The target was a DUF4160 domain-containing protein from Gammaproteobacteria, a member of a family whose name marks it as a domain of unknown function. The binder was an antibody Fv, one heavy-chain and one light-chain variable domain. Every structure and every change in binding described here was computed, not measured.

Target sequence: MPEICRFYGIIIRMYLIDNEHPPRHVHIKYGDYEAIMELMNLNIIDGCLPKKCRQLVREWAEAHQEELIEMRDSQTPQNCPFGVSYEISRF
Starting antibody, heavy chain then light chain: VH: QVQLVQSGAEVKKPGASVKVSCKASGYTSTNLYVHWVRQAPGQGLEWMGETPFFAEGETYNEKFKGKATMTRDTSTSTAYMELSSLRSEDTAVYYCTIDSDSSPESNYWGQGTLVTVSS VL: DIVMTQTPLSLSVTPGQPASISCRSSQSLLNGTLLIFLEWYLQKPGQSPKLLIYKGSNRASGVPDRFSGSGSGTGFTLKISRVEAEDVGVYYCFQSLSDTLTFGGGTKLEIK

Computed backbone of the complex, before any changes:
């Protein structure tokens, strides 16, 4: 599962292979917490995150929602929304 | 507008359990977290824990692990908090409250449920 | 747990006069970001709490502009520029930086 972004102890991963089903989503890891956020409305659809974490993730995701959807749909690396550095790996 | 309506006041004996309900209506988003907050008579507010309303998971204040169990039924838009092995120290008003990260300028509180534990 | 300490415990204010309530956290509520994980609530007599301030300084919906929040790391202040009779109640600060969320002990505001 490729890591596409990391900030403030939060790890964001996206499957970039065509065996993921709707809704389009990312996986979030923060310490022992795990969650899934869908990309159309940025709702947490599985798991639970501390309030700090979900506030940080939402601010990040709102700024980059279009890029995240394009990255998922095209299955290709794009520029990191926090400037020129983010990490994308493919399976 | 979002409204939270809680179940009515309860009087219980020590050792019993109680389940407080919190019915939500009027919401337009599913990005909601339910919190439970207690207020003992004449005391301040104490956070007990939270659950996402439309996903699996809970986070408990360590003080209330084993005492409180938070659940929800999405088909009835109702959150629940059950207190077990009640003692007189559990006498308090229990509030449910909902926030949404997409609308941080607003939160909503239930009217509170008084639970009285007396012999 | 992050301990939130409020001062004063109570205050009496003549209507029309300013009031200031302080809250100190045991840890910085800035997590290496510009985000502030602090809220202020008012509980009027016989009512549920209501959100006044979120993210340190933003007024919640419907809150009059006489209320303002400010802060610097571990110290936070709620100010009321001109106290009105409807402002009576208990004010709580609240942190959301840690996994366990905590309220301050409260500050009771009364009309003198």
């Amino acid at each position: 599962m490729p890591e596409i972004c990391r900030f403030y102890g939060i790890i964001i991963r996206m499957y970039l292979i065509d065996n993921e089903h709707p809704p389009r989503h990312v996986h979030i890891k923060y310490g022992d917490y795990e969650a899934i956020m869908e990309l159309m409305n940025l709702n947490i659809i599985d798991g639970c995150l501390p309030k700090k974490c979900r506030q940080l993730v939402r601010e990040w995701a709102e700024a980059h929602q279009e890029e995240l959807i394009e990255m998922r749909d095209s299955q290709t690396p794009q520029n990191c929304p926090f400037g020129v550095s983010y990490e994308i790996s493919r399976f | 507008q979002v409204q939270l309506v809680q179940s009515g006041a309860e009087v219980k004996k020590p050792g019993a359990s109680v389940k407080v309900s919190c019915k939500a209506s009027g919401y337009t988003s599913t990005n909601l977290y339910v919190h439970w907050v207690r207020q003992a008579p004449g005391q301040g507010l104490e956070w007990m824990g939270e659950t996402p309303f439309f996903a699996e998971g809970e986070t408990y204040n360590e003080k209330f692990k084993g005492k409180a169990t938070m659940t929800r039924d999405t088909s009835t838009s109702t959150a629940y908090m059950e207190l077990s092995s009640l003692r007189s120290e559990d006498t308090a008003v229990y509030y449910c409250t909902i926030d949404s990260d997409s609308s941080p300028e607003s939160n909503y509180w239930g009217q509170g449920t008084l639970v009285t534990v007396s012999s | 747990d992050i301990v939130m300490t409020q001062t004063p415990l109570s205050l009496s204010v003549t209507p029309g006069q300013p009031a200031s309530i302080s809250c100190r956290s045991s840890q910085s509520l800035l997590n290496g970001t510009l985000l502030i994980f602090l809220e202020w609530y008012l509980q009027k007599p016989g009512q549920s709490p209501k959100l006044l301030i979120y993210k340190g300084s933003n007024r919640a919906s419907g809150v009059p502009d006489r209320f303002s929040g400010s802060g610097s790391g571990t110290g936070f202040t709620l100010k009321i520029s001109r106290v009105e009779a409807e402002d009576v109640g208990v004010y709580y600060c609240f942190q959301s930086l840690s996994d366990t969320l905590t309220f301050g002990g409260g500050t009771k505001l009364e009309i003198k």

Residue numbers run sequentially along each chain as shown, not by an antibody numbering scheme. The site centered on a target loop from Leu42 to Pro50 and the helix after it, with Tyr8, Tyr30 and Tyr33 close by. The loop offered small polar and greasy residues, while the helix presented the basic side chains of Lys51, Lys52, Arg54 and Arg58, along with Leu56 and the acidic Glu59. In the starting model, heavy-chain Glu50, Asp99 and Asp101 formed salt bridges with the target's Arg54, and Asp99 also reached Lys51. Light-chain Phe37 lay against Lys52, Gln55 and Leu56, light-chain Glu39 paired with Lys51, and light-chain Lys55 paired with Glu59.

The first candidate carried heavy-chain A55S + S100D. Ala55, in CDR-H2, packed against the target's Asp46; Ser100, in CDR-H3, had no lasting contact. Taken alone, the A55S + S100D variant may well bind the target more tightly than the parent. Ser55 kept the Asp46 contact and its side chain added a hydrogen bond to the backbone of Gly47, which alanine could not make. Asp100 still touched nothing steadily, while heavy-chain Thr59 gained a hydrogen bond to Tyr33. The new polar contacts probably helped, though the two mutations were not separated. Both were carried forward into the new parent.

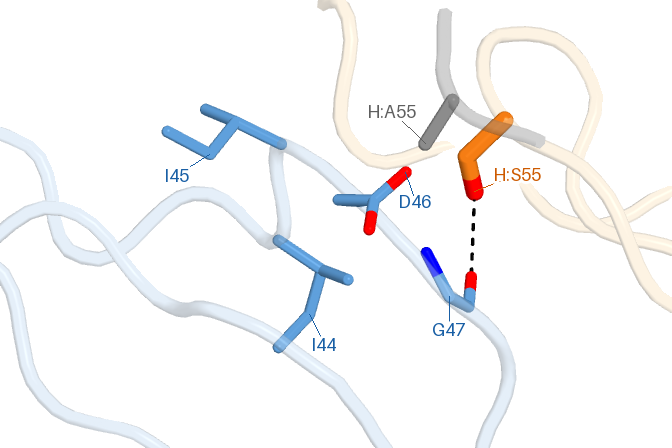
Heavy-chain A55S, with the old side chain in gray, the new one in orange and the target's Ile44, Ile45, Asp46 and Gly47 in blue. Here and below, any dashes link polar atoms that lie close in one sampled model; only those that persist from model to model count as bonds in the text.

The next candidate combined heavy-chain D99N with light-chain N31I. Asp99, in CDR-H3, held salt bridges to the target's Lys51 and Arg54; Asn31, in CDR-L1, only grazed Tyr8. In this model, D99N + N31I appeared to leave the antibody worse at binding the target. Asn99 kept only a faint contact with Lys51. Ile31 did pack on Tyr8 and Leu56, but light-chain Asp99 lost its contact with Pro50. Asparagine carries no charge, so the loss of two salt bridges probably outweighed the added greasy contact. The parent stayed as it was.

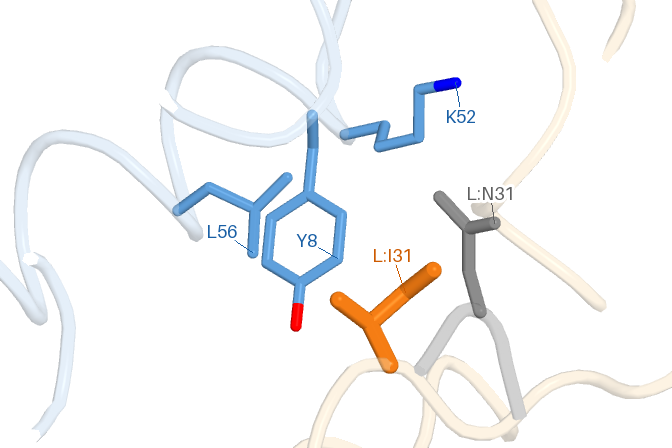
Light-chain N31I beside the target's Tyr8, Lys52 and Leu56.

Heavy-chain S29R + E50L came next. Ser29, in CDR-H1, made no steady contact, whereas Glu50, in CDR-H2, formed a salt bridge with the target's Arg54. S29R + E50L was expected to weaken binding severely. Arg29 found no steady partner, and Leu50 only brushed Cys48 and Arg54. Heavy-chain Tyr33 lost its hydrogen bond to the backbone of Leu49, Ser55 its packing on Asp46, and Thr59 its hydrogen bond to Tyr33. A likely reason is that leucine cannot replace a negative charge facing an arginine. Neither mutation was kept.

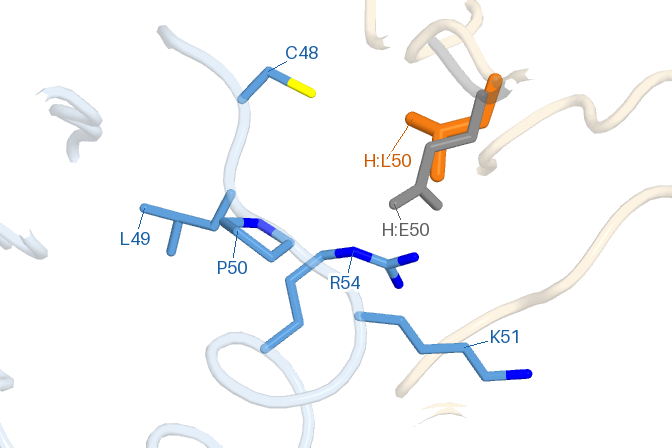
Heavy-chain E50L beside the target's Cys48, Leu49, Pro50, Lys51 and Arg54.

The following candidate paired heavy-chain S29K with light-chain N31K. In the parent, Ser29 had no steady contact and Asn31 lightly touched Tyr8. Taken alone, the S29K + N31K variant may well bind the target about as tightly as the parent. Lys29 stayed without a steady contact, but Lys31 packed on Tyr8 and Leu56. Heavy-chain Glu50 gained a hydrogen bond to the backbone of Lys51, and light-chain Asp99 gained a salt bridge with Lys52. Against that, light-chain Leu97 let go of Lys52 and Asp99 let go of Pro50. Gains and losses may have roughly canceled, and the parent was retained.

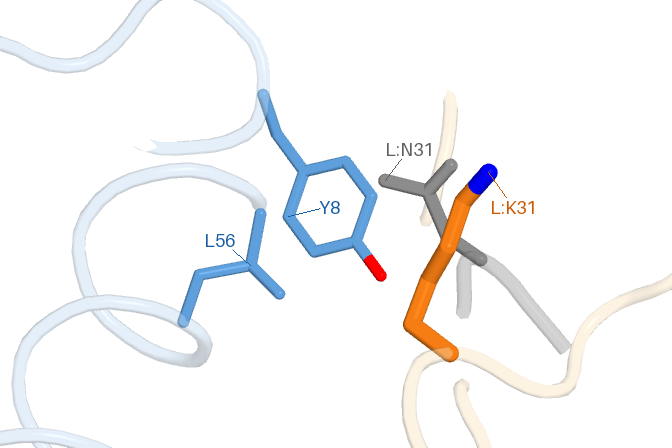
Light-chain N31K beside the target's Tyr8 and Leu56, with the old binder laid onto the new pose.

Two aromatic replacements followed, heavy-chain S102Y + light-chain L101F. Ser102, in CDR-H3, came only lightly near the target's Arg58, while Leu101, in CDR-L3, packed on Lys51. In this model, S102Y + L101F appeared to leave the antibody far worse at binding the target. Neither new side chain could be placed reliably, so the contacts cannot explain the drop. Both replacements were larger than the originals, and crowding is one possibility. The parent was unchanged.

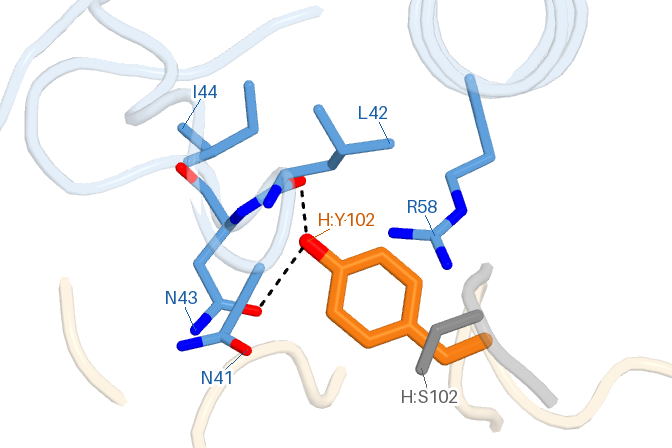
Heavy-chain S102Y beside the target's Asn41, Leu42, Asn43, Ile44 and Arg58.

Attention returned to CDR-H2 with heavy-chain S55F + E56N. Ser55 packed on the target's Asp46 and bonded to the backbone of Gly47; Glu56 lightly touched Gly47 and Cys48. S55F + E56N was expected to weaken binding. Phe55 packed on Ile44, Ile45 and Asp46, but the hydrogen bond to Gly47 was gone, and so was the one between Thr59 and Tyr33. Asn56 only skimmed Cys48. The extra greasy contact evidently did not pay for itself in the model, though the contacts do not settle which mutation did the harm. Neither went forward.

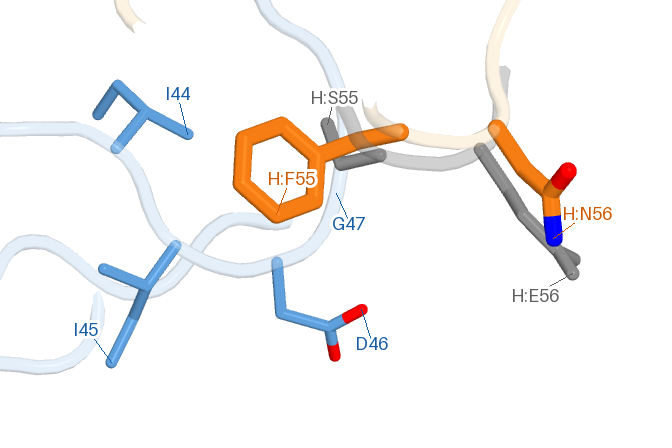
Heavy-chain S55F and E56N beside the target's Ile44, Ile45, Asp46 and Gly47.

Heavy-chain D101W + light-chain L34D was then tried. Asp101, in CDR-H3, packed against the target's Arg54 and formed a salt bridge with it; Leu34, in CDR-L1, had no steady contact. Taken alone, the D101W + L34D variant may well bind the target about as tightly as the parent. Trp101 gave up the salt bridge but packed on Ile44, Arg54 and Arg58, while Asp34 remained without a steady contact. The broad aromatic surface may have made up for the lost charge. The parent, with Asp101, was kept.

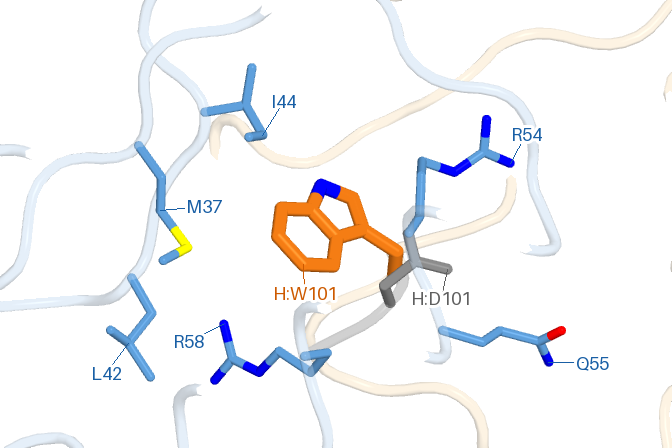
Heavy-chain D101W beside the target's Met37, Leu42, Ile44, Arg54, Gln55 and Arg58.

The next candidate carried heavy-chain S102A + light-chain G32D. Ser102 brushed the target's Arg58, and Gly32, in CDR-L1, used its backbone to hydrogen-bond with Tyr8. In this model, S102A + G32D appeared to leave the antibody no better or worse at binding the target. Ala102 brushed Arg58 just as serine had. Asp32 lost the backbone hydrogen bond and only skimmed Tyr8 and Arg90, while heavy-chain Glu50 gained a hydrogen bond to the backbone of Lys51. That gain may have offset the loss. The parent remained in place.

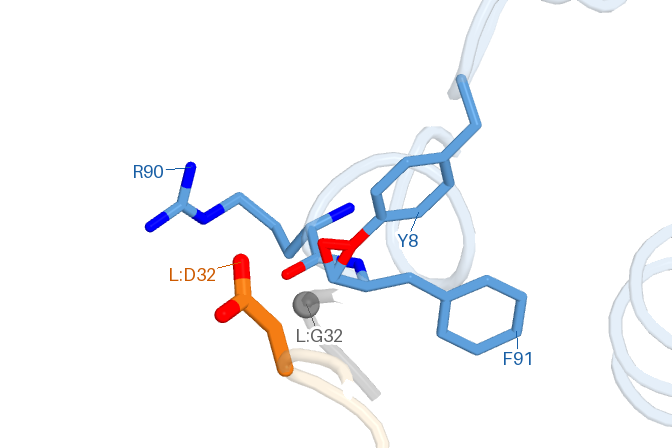
Light-chain G32D beside the target's Tyr8, Arg90 and Phe91, with the old binder laid onto the new pose.

Light-chain F37Y + S96T tested the face against the helix. Phe37, in CDR-L1, packed on the target's Lys52 and Leu56; Ser96, in CDR-L3, packed on Lys51 and hydrogen-bonded to Gln55. F37Y + S96T was expected to weaken binding. Tyr37 packed only on Gln55. Thr96 kept Lys51 but lost its hydrogen bond, and light-chain Lys55 lost its salt bridge with Glu59. The more polar tyrosine may have suited the greasy Leu56 less well, though this pair alone could not assign the blame. The parent kept Phe37 and Ser96.

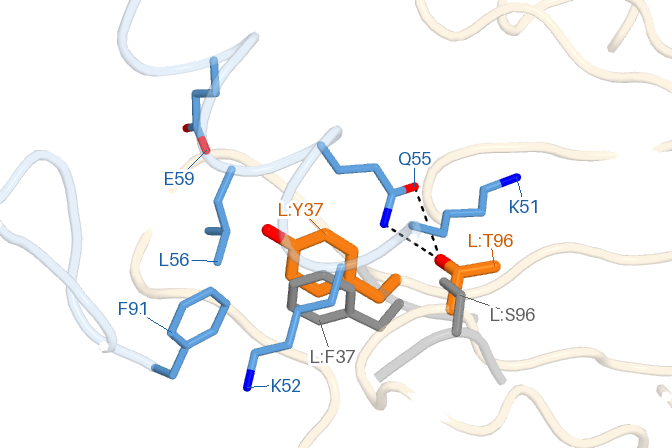
Light-chain F37Y and S96T beside the target's Lys51, Lys52, Gln55, Leu56, Glu59 and Phe91.

Heavy-chain S55A + light-chain L97E came next. Ser55 packed on Asp46 and bonded to the backbone of Gly47, and Leu97, in CDR-L3, packed on Lys52. Taken alone, the S55A + L97E variant may well bind the target about as tightly as the parent. Ala55 kept only the Asp46 packing. Glu97 formed a salt bridge with Lys52, as opposite charges allow, and its backbone hydrogen-bonded to the same residue. Heavy-chain Thr30 and light-chain Asp99 gained hydrogen bonds to Asn43 and Tyr33, while Thr59 lost its own to Tyr33. The new charge pair may have covered the loss at position 55. The parent did not change.

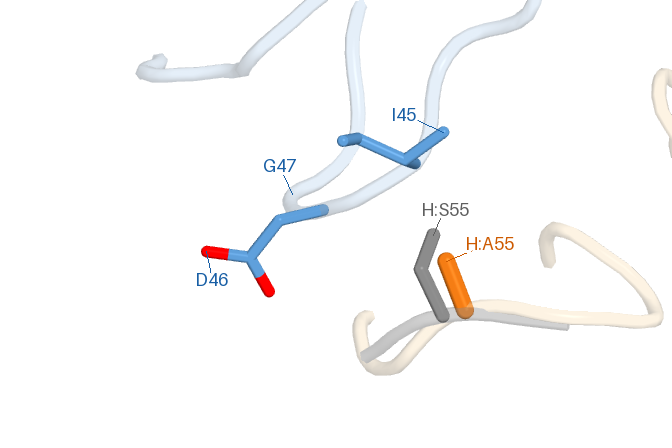
Heavy-chain S55A beside the target's Ile45, Asp46 and Gly47.

Two more CDR-H2 mutations, heavy-chain P52L + E56H, were then combined. Pro52 packed on the target's Cys48, and Glu56 lightly touched Gly47 and Cys48. In this model, P52L + E56H appeared to leave the antibody worse at binding the target. Leu52 moved its packing to Ile44, and His56 formed a backbone-to-backbone hydrogen bond with Gly47. Heavy-chain Tyr33 and Glu50 now packed on Cys48, but Tyr33 lost its hydrogen bond to the backbone of Leu49. Ser55 lost its Asp46 packing and switched its hydrogen bond from the backbone of Gly47 to that of Ile45. The loop contacts were reshuffled, and no single loss clearly explains the result. Both mutations were dropped.

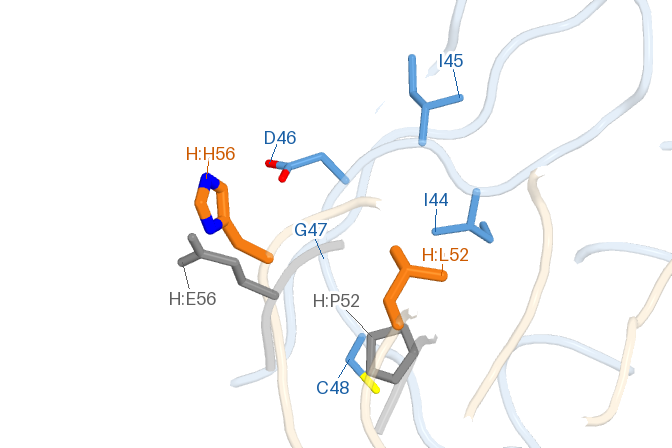
Heavy-chain P52L and E56H beside the target's Ile44, Ile45, Asp46, Gly47 and Cys48.

Light-chain G32I + G56V replaced two glycines. Gly32 offered its backbone hydrogen bond to the target's Tyr8, while Gly56, in CDR-L2, had no steady contact. G32I + G56V was expected to leave binding about as it was. Ile32 exchanged the hydrogen bond for packing on Tyr8, and Val56 still touched nothing steadily. Elsewhere, heavy-chain Ser55 lost Asp46, light-chain Leu97 lost Lys52 and light-chain Asp99 lost Pro50. The greasy contact with Tyr8 may have compensated for these. The parent was again retained.

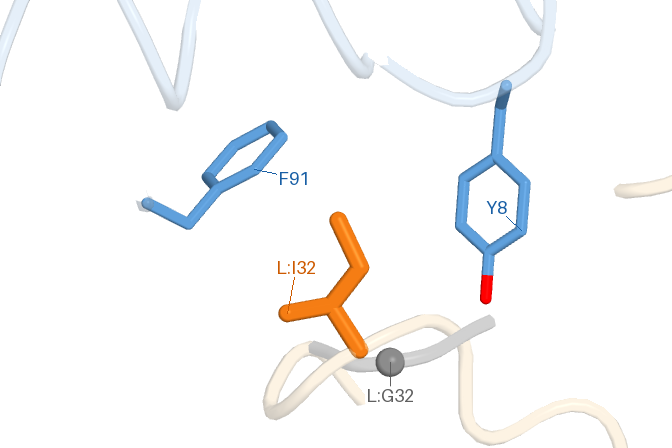
Light-chain G32I beside the target's Tyr8 and Phe91, with the old binder laid onto the new pose.

The next candidate changed two neighbors in CDR-L3, light-chain S96T + L97F. Ser96 packed on the target's Lys51 and hydrogen-bonded to Gln55; Leu97 packed on Lys52. Taken alone, the S96T + L97F variant may well bind the target more tightly than the parent. Thr96 preserved both of serine's contacts, Phe97 still packed on Lys52, and light-chain Asn31 now packed on Tyr8. Phenylalanine's larger aromatic surface against Lys52 may have helped, but the listed contacts changed little and the credit cannot be divided. Both mutations joined A55S and S100D in the new parent.

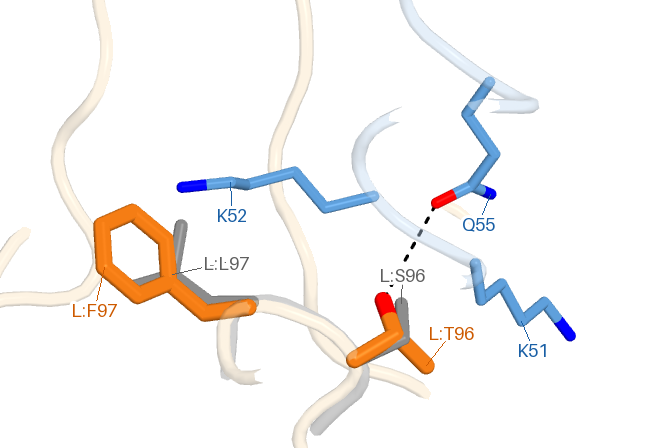
Light-chain S96T and L97F beside the target's Lys51, Lys52 and Gln55.

From that parent, heavy-chain T30S was paired with light-chain D99W. Thr30, in CDR-H1, hydrogen-bonded to the target's Asn43, and light-chain Asp99, in CDR-L3, packed on Tyr33 and Pro50. In this model, T30S + D99W appeared to leave the antibody worse at binding the target. Ser30 only grazed Asn43 and Ile44. Trp99 packed on Tyr30, Tyr33 and Pro50, a wider greasy contact that did not rescue the pair. Losing the hydrogen bond to Asn43 may have contributed, but the mutations were not tested apart. The parent was left alone.

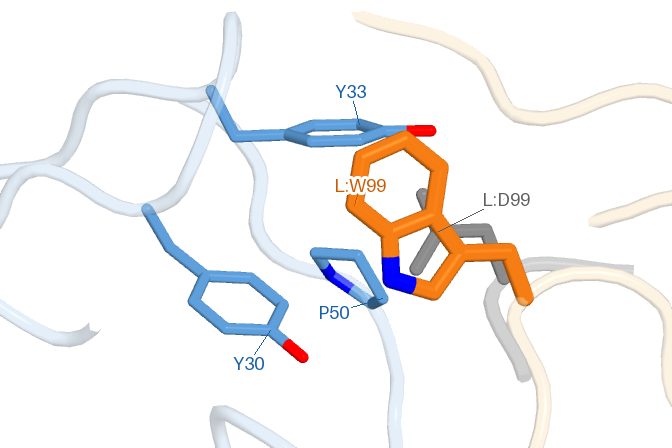
Light-chain D99W beside the target's Tyr30, Tyr33 and Pro50.

Light-chain G32I returned, now with light-chain L35N. Gly32 lightly touched the target's Tyr8 and Ser89 in this parent, and Leu35, in CDR-L1, packed on Leu56 and Glu59. G32I + L35N was expected to leave binding about as it was. Ile32 packed on Tyr8 and Phe91, while Asn35 dropped Leu56 but packed on and hydrogen-bonded to Glu59. Heavy-chain Glu50 and Asp101 gained contacts with Lys51, including a salt bridge from Asp101. Light-chain Glu39 lost its salt bridge to Lys51, Phe37 lost Lys52, and heavy-chain Ser55 lost Asp46. Polar gains may have balanced these losses. Neither mutation was adopted.

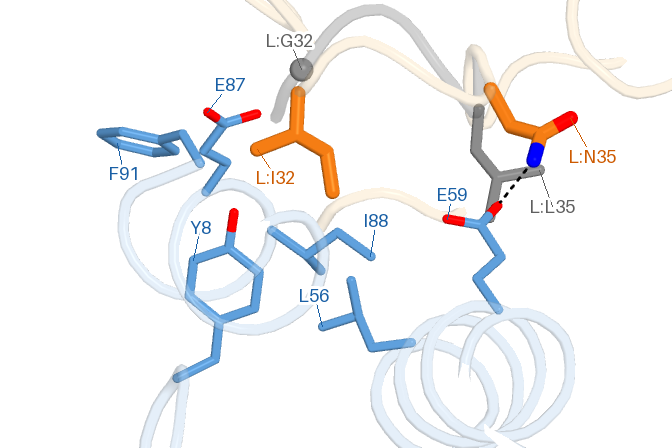
Light-chain G32I and L35N beside the target's Tyr8, Leu56, Glu59, Glu87, Ile88 and Phe91, with the old binder laid onto the new pose.

The overall best was therefore the parent carrying heavy-chain A55S + S100D and light-chain S96T + L97F. It was predicted to bind far better than the starting antibody, with moderate confidence in the modelled interface.

Final antibody, heavy chain then light chain: VH: QVQLVQSGAEVKKPGASVKVSCKASGYTSTNLYVHWVRQAPGQGLEWMGETPFFSEGETYNEKFKGKATMTRDTSTSTAYMELSSLRSEDTAVYYCTIDDDSSPESNYWGQGTLVTVSS VL: DIVMTQTPLSLSVTPGQPASISCRSSQSLLNGTLLIFLEWYLQKPGQSPKLLIYKGSNRASGVPDRFSGSGSGTGFTLKISRVEAEDVGVYYCFQTFSDTLTFGGGTKLEIK

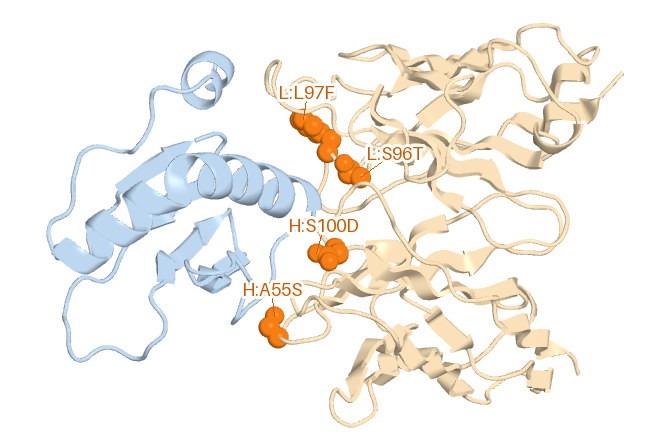
The whole final complex, with the target in pale blue, the binder in pale orange and the side chains that differ from the start as orange spheres.

What this target appeared to want, above all, was negative charge from the heavy chain against its basic helix. The predictions favored keeping Glu50 and Asp99 acidic, facing Arg54 and Lys51, since the candidates that neutralized them fell back, severely in the case of E50L. Position 101 looked more flexible: aspartate served, and tryptophan held level by packing.

Against the target's 42–50 loop, the predictions favored a small residue at heavy-chain position 55. Serine was in the best design and alanine, alongside L97E, held level, while phenylalanine came with a loss. Keeping Pro52 and Thr30 was the safer course, although their replacements were tested only in pairs. At position 102, serine or alanine was tolerated, and the pair containing tyrosine failed badly.

On the light chain, the predictions favored Phe37 against Lys52 and Leu56. S96T appeared both in the losing pair with F37Y and in the winning pair with L97F, which casts more suspicion on F37Y than on threonine. Position 97 suited phenylalanine over Lys52, with glutamate a workable alternative. Positions 32 and 35 tolerated change without rewarding it, and lysine at 31 was also neutral. Light-chain Asp99 was best left in place, since its tryptophan pair lost ground. The broader caution was to avoid trading a charge pair or a well-fitted small residue for greasy bulk: more packing did not reliably mean better predicted binding.